Antibody mutations against the BEN domain of human nucleus accumbens-associated protein 1

Target sequence: GTNVYITRAQLMNCHVSAGTRHKVLLRRLLASFFDRNTLANSCGTGIRSSTNDPRRKPLDSRVLHAVKYYCQNFAPNFKESEMNAIAADMCTNARRVV

Starting antibody Fv (VH and VL, each numbered sequentially): VH: QVQLQESGPGLVKPSETLSLTCTVSGFSRRGRFVHWVRQAPGKGLEWLGVIMIYFFSAYNTPFTSRLTISVDTSKNQFSLKLSSVTAADTAVYYCARRIGYDSLHWGQGTLVTVSS VL: EIVLTQSPDFQSVTPKEKVTITCRASQSVSKMLHWYQQKPDQSPKLLIKHVNTLQSGIPSRFSGSGSGTDFTLTINSLEAEDAATYYCQQLYFIWWTFGQGTKLEIK

In silico complex, binder last:
Amino acid sequence: GTNVYITRAQLMNCHVSAGTRHKVLLRRLLASFFDRNTLANSCGTGIRSSTNDPRRKPLDSRVLHAVKYYCQNFAPNFKESEMNAIAADMCTNARRVV
Amino acid sequence: QVQLQESGPGLVKPSETLSLTCTVSGFSRRGRFVHWVRQAPGKGLEWLGVIMIYFFSAYNTPFTSRLTISVDTSKNQFSLKLSSVTAADTAVYYCARRIGYDSLHWGQGTLVTVSS
Amino acid sequence: EIVLTQSPDFQSVTPKEKVTITCRASQSVSKMLHWYQQKPDQSPKLLIKHVNTLQSGIPSRFSGSGSGTDFTLTINSLEAEDAATYYCQQLYFIWWTFGQGTKLEIK
């Protein structure tokens, strides 16, 4: 066995829902790994909030690196800084919607 | 800079489990893919599966019931196990690794013969 | 599942001729297609990555073209050392697919 967090079926479903839109793919993959509570209590890549809230922790860097690397196989020009911003935005949005 | 070396027994008896190790120099924690591919004598290249550390693994459909691919990050080792082997599983087995978008590295390959 | 179908399966060719090998994908793989050369008793050697990027040390007589579902490997003036089996590979998904191979022999 392997320590797989996402199944082949889940991964294919992410692709179907995103189509060729690589930013949508990234959001779907991150949502498959990090539930809303995790996102809401996180600051993405470890960039501190402007409010300096120490309760917010970075998302697991091992998972983040794996997801970002996977997305670059799909969209070679997908910049890491852009992916980091999307992850941070998802954390912010999780706090607003919940 | 990345180098891959396959190792394991050259001979496996039918019905037993084929076990191979791929040792990777320059192992990275950045979630790179390691693939396993084989080639039976006189046949084409056949993708077996992939593992991406901390993300997932996937196996080629004919192998889903017999194949396990795993990783030991502390030893920079990736493992392949194929159960219930037959003569049809005789092949050269390769591990391969992508490093970023543009780099793909193959191991040298190791022949495994399934015979009584 | 993405299937790659190569044409021809086999071709006997004369030195100095132009040789064209095709690879057709069952669905778009964008530019995520590689070409390999494999000589007898050797491991596959990457010739061209991402459709048209020639690898270091590969002679300029090799070139690649195509997009989406239809891809071509061209050898513009075949040399005897080019007798080999050629494979295309898609890397669009992390589950890889290889074409069945095209064997070139010298007449």

Structures and binding effects alike are computed, not measured, and may be mistaken.

1. How would binding shift if the antibody took on VH Y54Q and VH R98T? Result: It is predicted to weaken greatly, so the starting design remains the baseline. VH Y54 in CDR-H2 originally rests against target R62, while VH R98 in CDR-H3 grazes target Y69 and N73. The mutations remove an aromatic ring and a positive charge, but the variant cannot be placed reliably, leaving its contacts unknown.

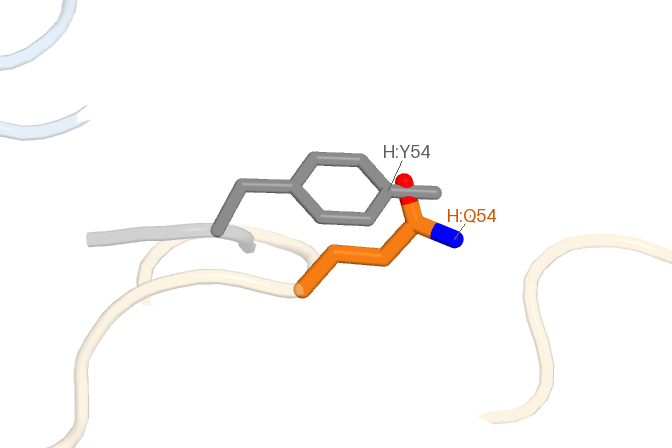
VH Y54Q, with the old binder overlaid on the new pose and no target residue near enough to draw; close-ups show old side chains in gray, new ones in orange and target residues in blue. These views use one predicted model apiece and draw its polar contacts as dashes; the discussion ignores those that don't recur across predictions.

2. What happens to binding with VH R98T alone? Result: Predicted binding drops sharply, and the baseline stays. Again no dependable pose emerges. The arginine's faint contacts with target Y69 and N73 hardly explain such a loss, so its long, charged side chain may also support the shape of CDR-H3.

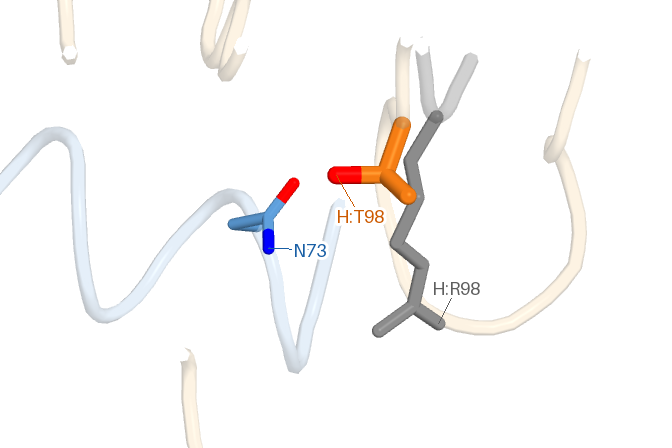
VH R98T beside target N73, with the old binder overlaid on the new pose.

3. How is the thermodynamic favourability of binding affected by VH Y54R and VL M32Y? Result: It goes down in the prediction, and neither mutation is kept. VH Y54 lies against target R62, where an arginine might be repelled, while VL M32 in CDR-L1 has no consistent target contact. The new pose is uncertain, and neither mutation can be blamed individually.

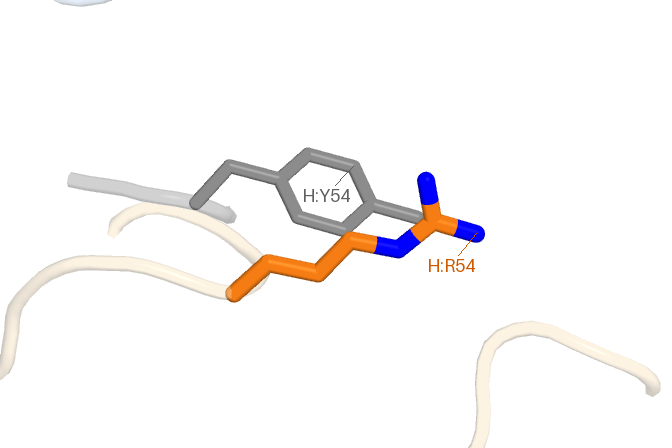
VH Y54R, with the old binder overlaid on the new pose and no target residue near enough to draw.

4. How would binding shift with VH R30N? Result: It is predicted to strengthen, and this design becomes the baseline. In CDR-H1, the arginine only brushes target Y69, whereas the asparagine settles against target H65. VH R98 also gains a hydrogen bond to the backbone of target N73. A shorter, neutral side chain may fit more easily beside this helix.

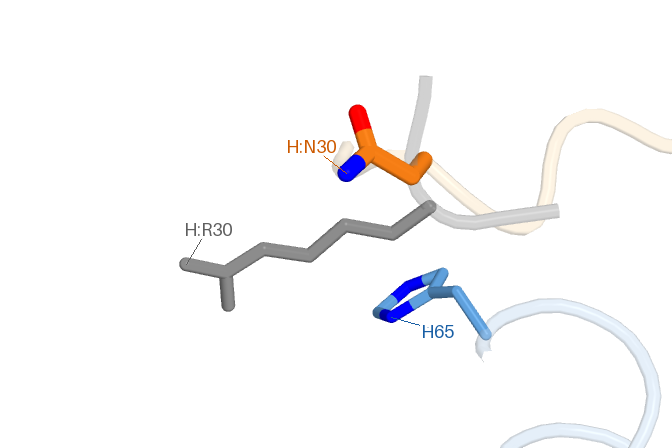
VH R30N beside target H65.

5. What happens to binding in the variant with VH F33L and VH F56Y? Result: Modelled binding goes up, and both mutations join the baseline. The pose shifts, and VH residue 33 leaves target Y69 for N73 and F74, making a backbone hydrogen bond to N73. VH F56 touches target I6, T7, R8 and L11, whereas the tyrosine lies against Y5 and I6 and hydrogen-bonds to the I6 backbone. VH R32 gains hydrogen bonds to target Y69 and N73, and VH M52 trades target A66 and Y69 for L11. The added polar anchoring may help, though the credit cannot be divided.

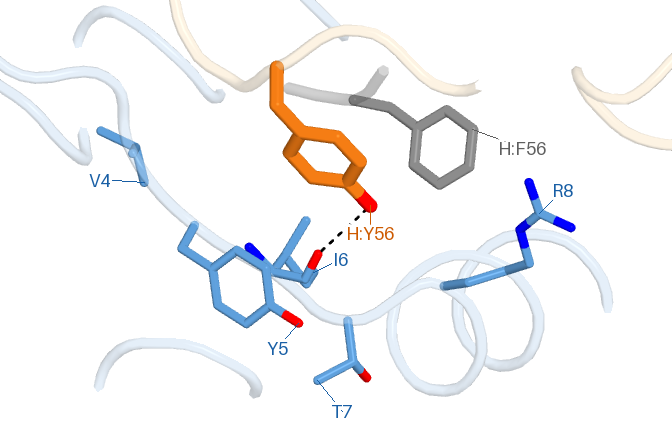
VH F56Y beside target V4, Y5, I6, T7 and R8, with the old binder overlaid on the new pose.

6. How is the favourability of binding affected by VH R32P and VH G100D? Result: It is predicted to be about the same, and the baseline stays. Proline still touches target Y69 but lacks the arginine's hydrogen bonds to Y69 and N73. Aspartate exchanges the glycine's backbone bond with target N73 for contact with Q72. The pose shifts, and new contacts, including a hydrogen bond from VH R29 to target Q72, may compensate.

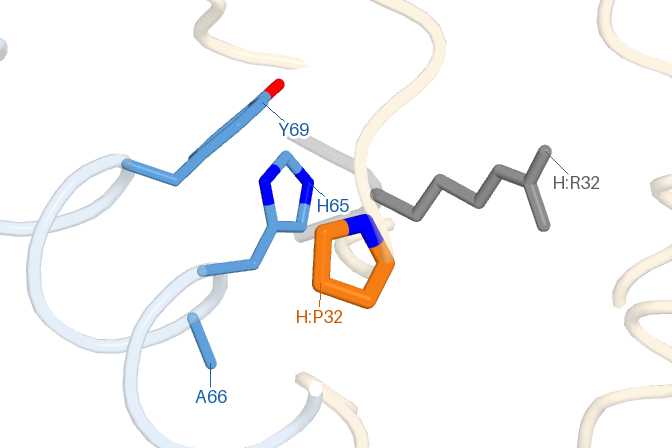
VH R32P beside target H65, A66 and Y69, with the old binder overlaid on the new pose.

7. How would binding shift if the antibody took on VL Y92D? Result: It is expected to strengthen, and the mutation enters the baseline. This CDR-L3 tyrosine only skims target V16, and the aspartate has no lasting target contact, so contacts do not explain the gain. A negative charge might suit the positively charged target at a distance.

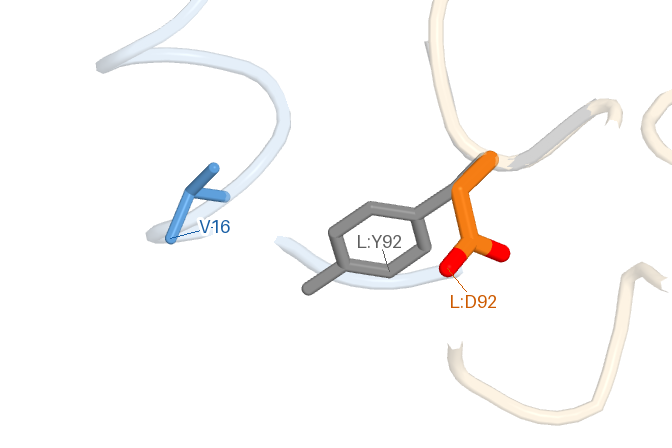
VL Y92D beside target V16.

8. What happens to binding with VH G31N and VH R32V? Result: Predicted binding probably goes down, and neither mutation is kept. VH residue 31 moves from grazing target N73 to resting on Y69. Valine, however, loses the arginine's hydrogen bonds to target Y69 and N73 and only brushes N73. VH L33 also slips from target N73 and F74 to Y70. The asparagine's contact may be too little to offset these changes.

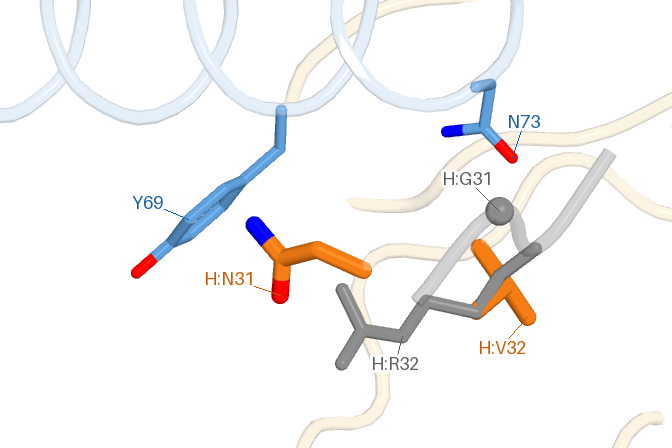
VH R32V and VH G31N beside target Y69 and N73.

9. How is the thermodynamic favourability of binding affected by VH R32Y? Result: It is computed to fall, so the baseline keeps arginine. That residue lies along target Y69 and hydrogen-bonds to Y69 and N73, while tyrosine makes only glancing contact with either. VH F55 also loses target V67, and VL W95 loses target M12. A bulky ring may fit poorly against this part of the helix.

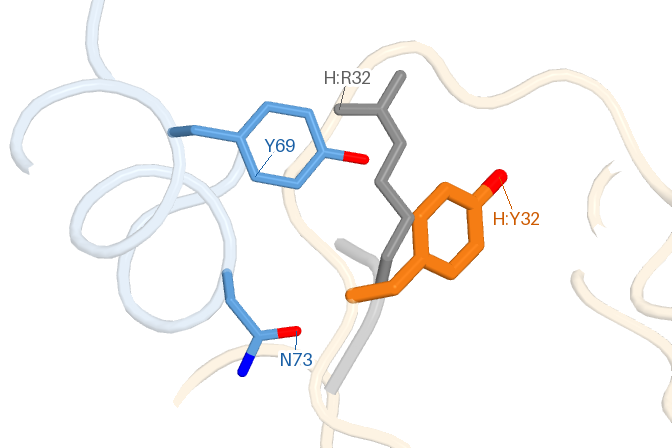
VH R32Y beside target Y69 and N73.

10. How would binding shift with VH Y101D? Result: It is predicted to weaken, and the baseline holds. The CDR-H3 tyrosine sits against target T20 and F74, whereas aspartate finds no stable partner. The pose shifts, and VH R32 and VH L33 lose their hydrogen bonds to the target. A small, charged group probably cannot replace the broad ring beside target F74.

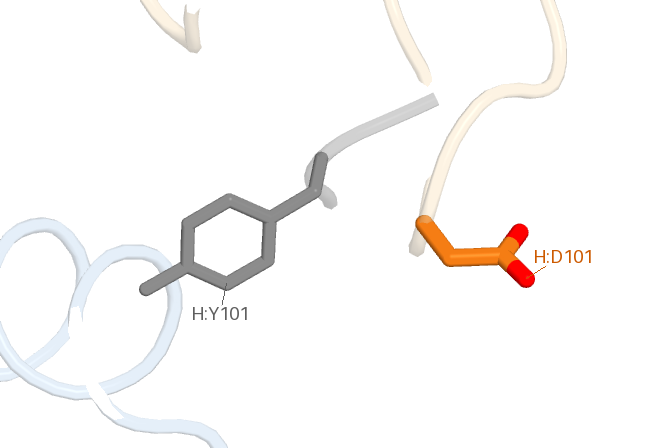
VH Y101D, with the old binder overlaid on the new pose and no target residue near enough to draw.

11. What happens to binding in the VL W95Q variant? Result: Modelled binding goes down, and tryptophan stays. This CDR-L3 ring covers target R8 and M12. Glutamine hydrogen-bonds to target R8 but gives up that packing, suggesting that this helix is better served by a wide aromatic surface than by a polar link.

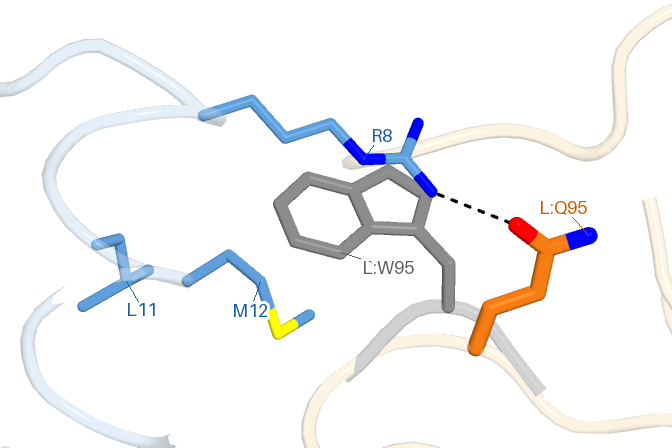
VL W95Q beside target R8, L11 and M12.

12. How is the favourability of binding affected by VH I99Y and VH G100I? Result: It is predicted to fall steeply, and both mutations are dropped. In the baseline, VH I99 grazes target N73 and P76, and VH G100 bonds backbone to backbone with N73. Larger side chains may crowd this close approach, but the variant has no trustworthy pose to confirm that.

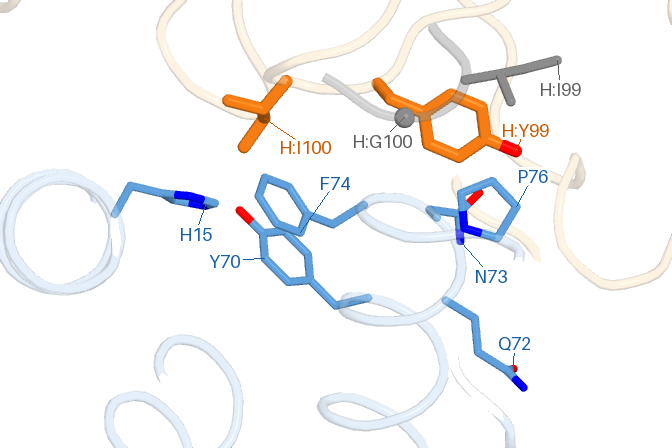
VH I99Y and VH G100I with target H15, Y70, Q72, N73, F74 and P76.

13. How would binding shift if the antibody took on VH Y59D? Result: It is expected to weaken, leaving the baseline in place. The tyrosine has no persistent target contact, while aspartate reaches target R8. Meanwhile VH M52 loses target Y70, and VH Y56 loses its hydrogen bond to target I6. Approaching an opposite charge apparently does not repay the disturbance elsewhere in CDR-H2.

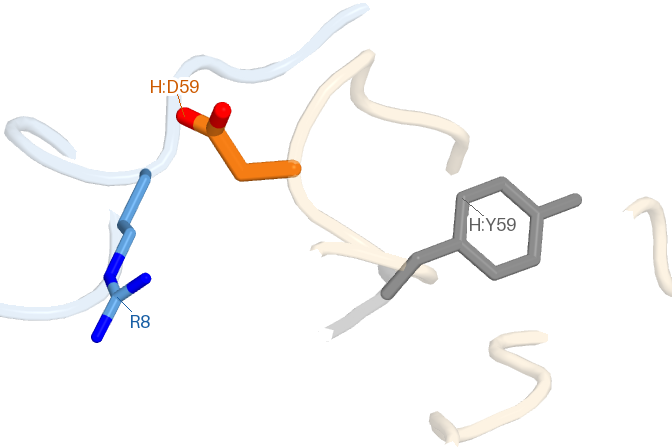
VH Y59D beside target R8, with the old binder overlaid on the new pose.

14. What happens to binding with VH F55I and VL W95Y? Result: Predicted binding roughly stays put, as does the baseline. VH F55 nestles among target V4, I6, A66, V67 and Y70. Isoleucine retains only Y70 and adds a backbone hydrogen bond to target N3. VL Y95 covers target R8 and M12 as tryptophan does. Keeping hydrophobic character at the first site and a ring at the second may be why the pair is tolerated.

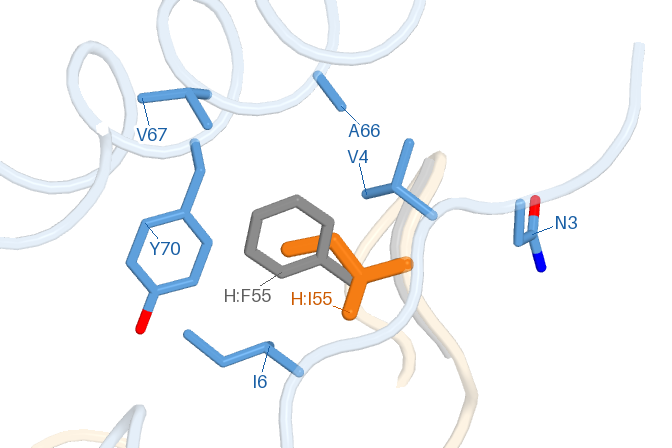
VH F55I with target N3, V4, I6, A66, V67 and Y70.

15. How is the thermodynamic favourability of binding affected by VH M52L and VH Y56A? Result: It is essentially unaffected in the prediction, and neither mutation is carried forward. Leucine keeps the methionine's contact with target Y70 but not L11. Alanine gives up the tyrosine's packing against target Y5 and I6 and its bond to I6, only skimming N3, V4 and Y5. New hydrogen bonds, from VH R29 to target N77 and VH Y54 to target H65, may balance the losses.

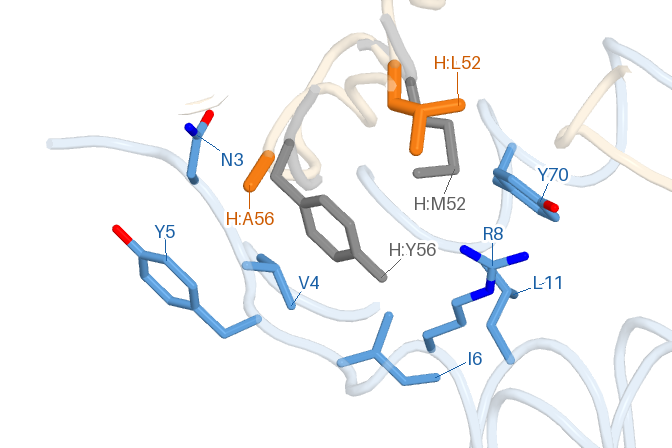
VH Y56A and VH M52L with target N3, V4, Y5, I6, R8, L11 and Y70.

16. How would binding shift with VH L33S? Result: It is predicted to weaken, so leucine remains. Serine preserves the backbone hydrogen bond to target N73 and adds another bond to that residue, but loses the leucine's packing against N73 and F74. Nonpolar bulk seems to matter more here than extra hydrogen bonding.

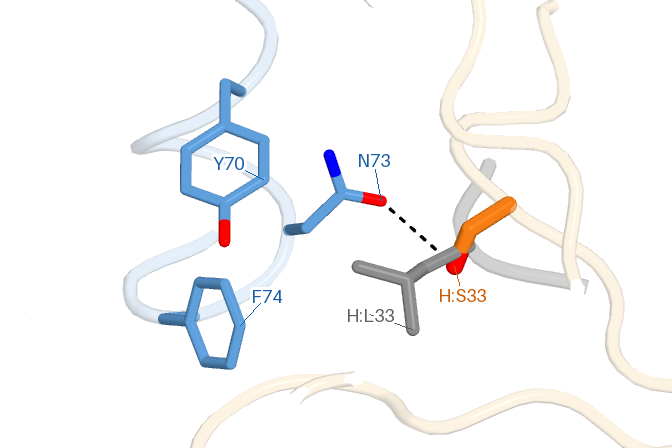
VH L33S beside target Y70, N73 and F74.

17. What happens to binding in the VH Y54S variant? Result: Computed binding drops sharply, and the baseline is unchanged. The tyrosine lies across target H65, A66 and Y69 while its backbone pairs with that of target V4. Serine keeps the pairing and adds a hydrogen bond to the backbone of target T2, but loses those helix contacts. The ring's packing is therefore probably the main contribution.

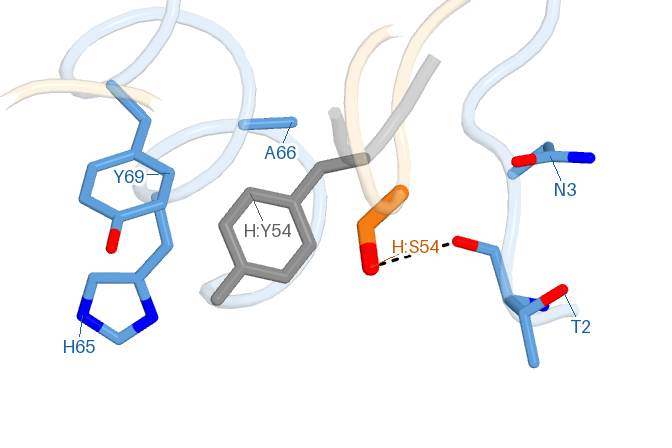
VH Y54S with target T2, N3, H65, A66 and Y69.

18. How is the favourability of binding affected by VH G31F and VL M32H? Result: It is predicted to go down, and neither mutation is kept. Phenylalanine loses the glycine's light touch on target N73 and finds no regular partner, while VL residue 32 grazes target T20 either way. Neighbouring VH R32 and VH L33 lose their hydrogen bonds to the target, hinting at a disturbed CDR-H1, though neither mutation is tested alone.

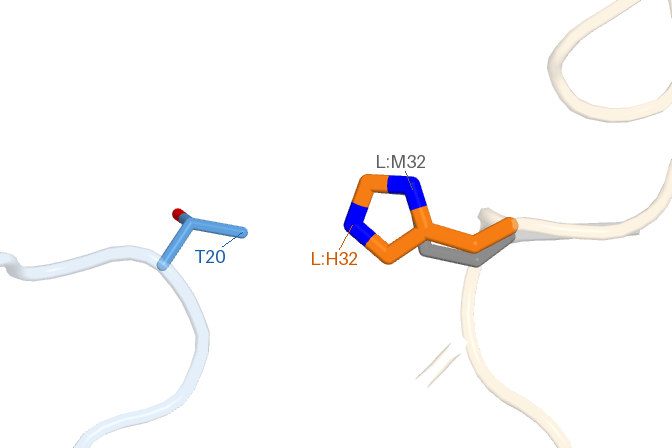
VL M32H beside target T20.

19. How would binding shift if the antibody took on VH R98Y? Result: It is predicted to weaken greatly, and the baseline stands. Arginine rests against target F74, whereas tyrosine only brushes N73. VH I53 also loses target Y69, and VH Y56 loses target Y5. Since threonine fares badly too, this position may depend on arginine's combination of reach, flexibility and charge.

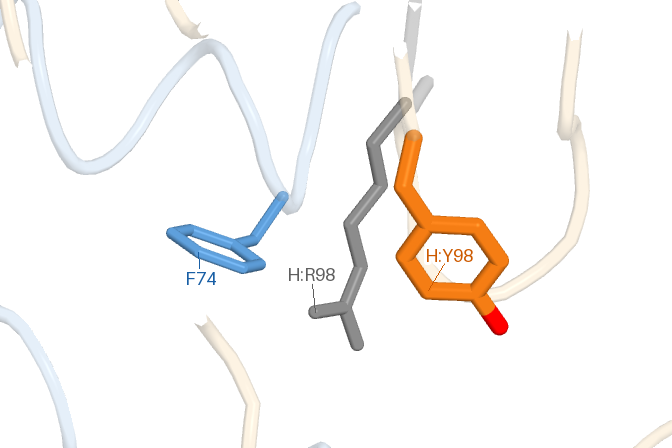
VH R98Y beside target F74.

The best overall is design 7, which carries VH R30N, VH F33L, VH F56Y and VL Y92D. It is predicted to bind far better than the start, with moderate confidence in the modelled interface.

Final sequence: VH: QVQLQESGPGLVKPSETLSLTCTVSGFSRNGRLVHWVRQAPGKGLEWLGVIMIYFYSAYNTPFTSRLTISVDTSKNQFSLKLSSVTAADTAVYYCARRIGYDSLHWGQGTLVTVSS VL: EIVLTQSPDFQSVTPKEKVTITCRASQSVSKMLHWYQQKPDQSPKLLIKHVNTLQSGIPSRFSGSGSGTDFTLTINSLEAEDAATYYCQQLDFIWWTFGQGTKLEIK

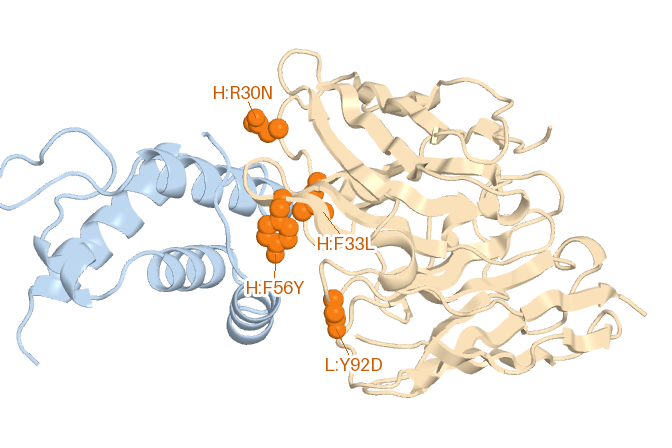
The whole final complex, with the target in pale blue, the binder in pale orange and side chains that differ from the start as orange spheres.

The predictions favour a binder that covers the target helix from H65 to F74 and the nearby loop at V4 to I6. The strongest preferences are for tyrosine at VH 54, against target H65, A66 and Y69, and arginine at VH 98, beside target F74. Around target F74, they also favour a nonpolar side chain such as leucine at VH 33 and a ring at VH 101. On the target's R8 and M12, they favour an aromatic residue at VL 95.

At the margins, asparagine at VH 30 and aspartate at VL 92 each improve predicted binding. Arginine suits VH 32, although proline is tolerated there alongside VH G100D. Paired mutations also suggest room for other hydrophobic residues at VH 52 and VH 55, both against target Y70, and for a small one at VH 56.

The predictions disfavour tyrosine at VH 32, aspartate at VH 59, and added bulk at VH 99 and VH 100 together. They also argue against trading the packing side chains at VH 33, VH 54, VH 101 or VL 95 for smaller polar ones, even where the replacement gains a hydrogen bond.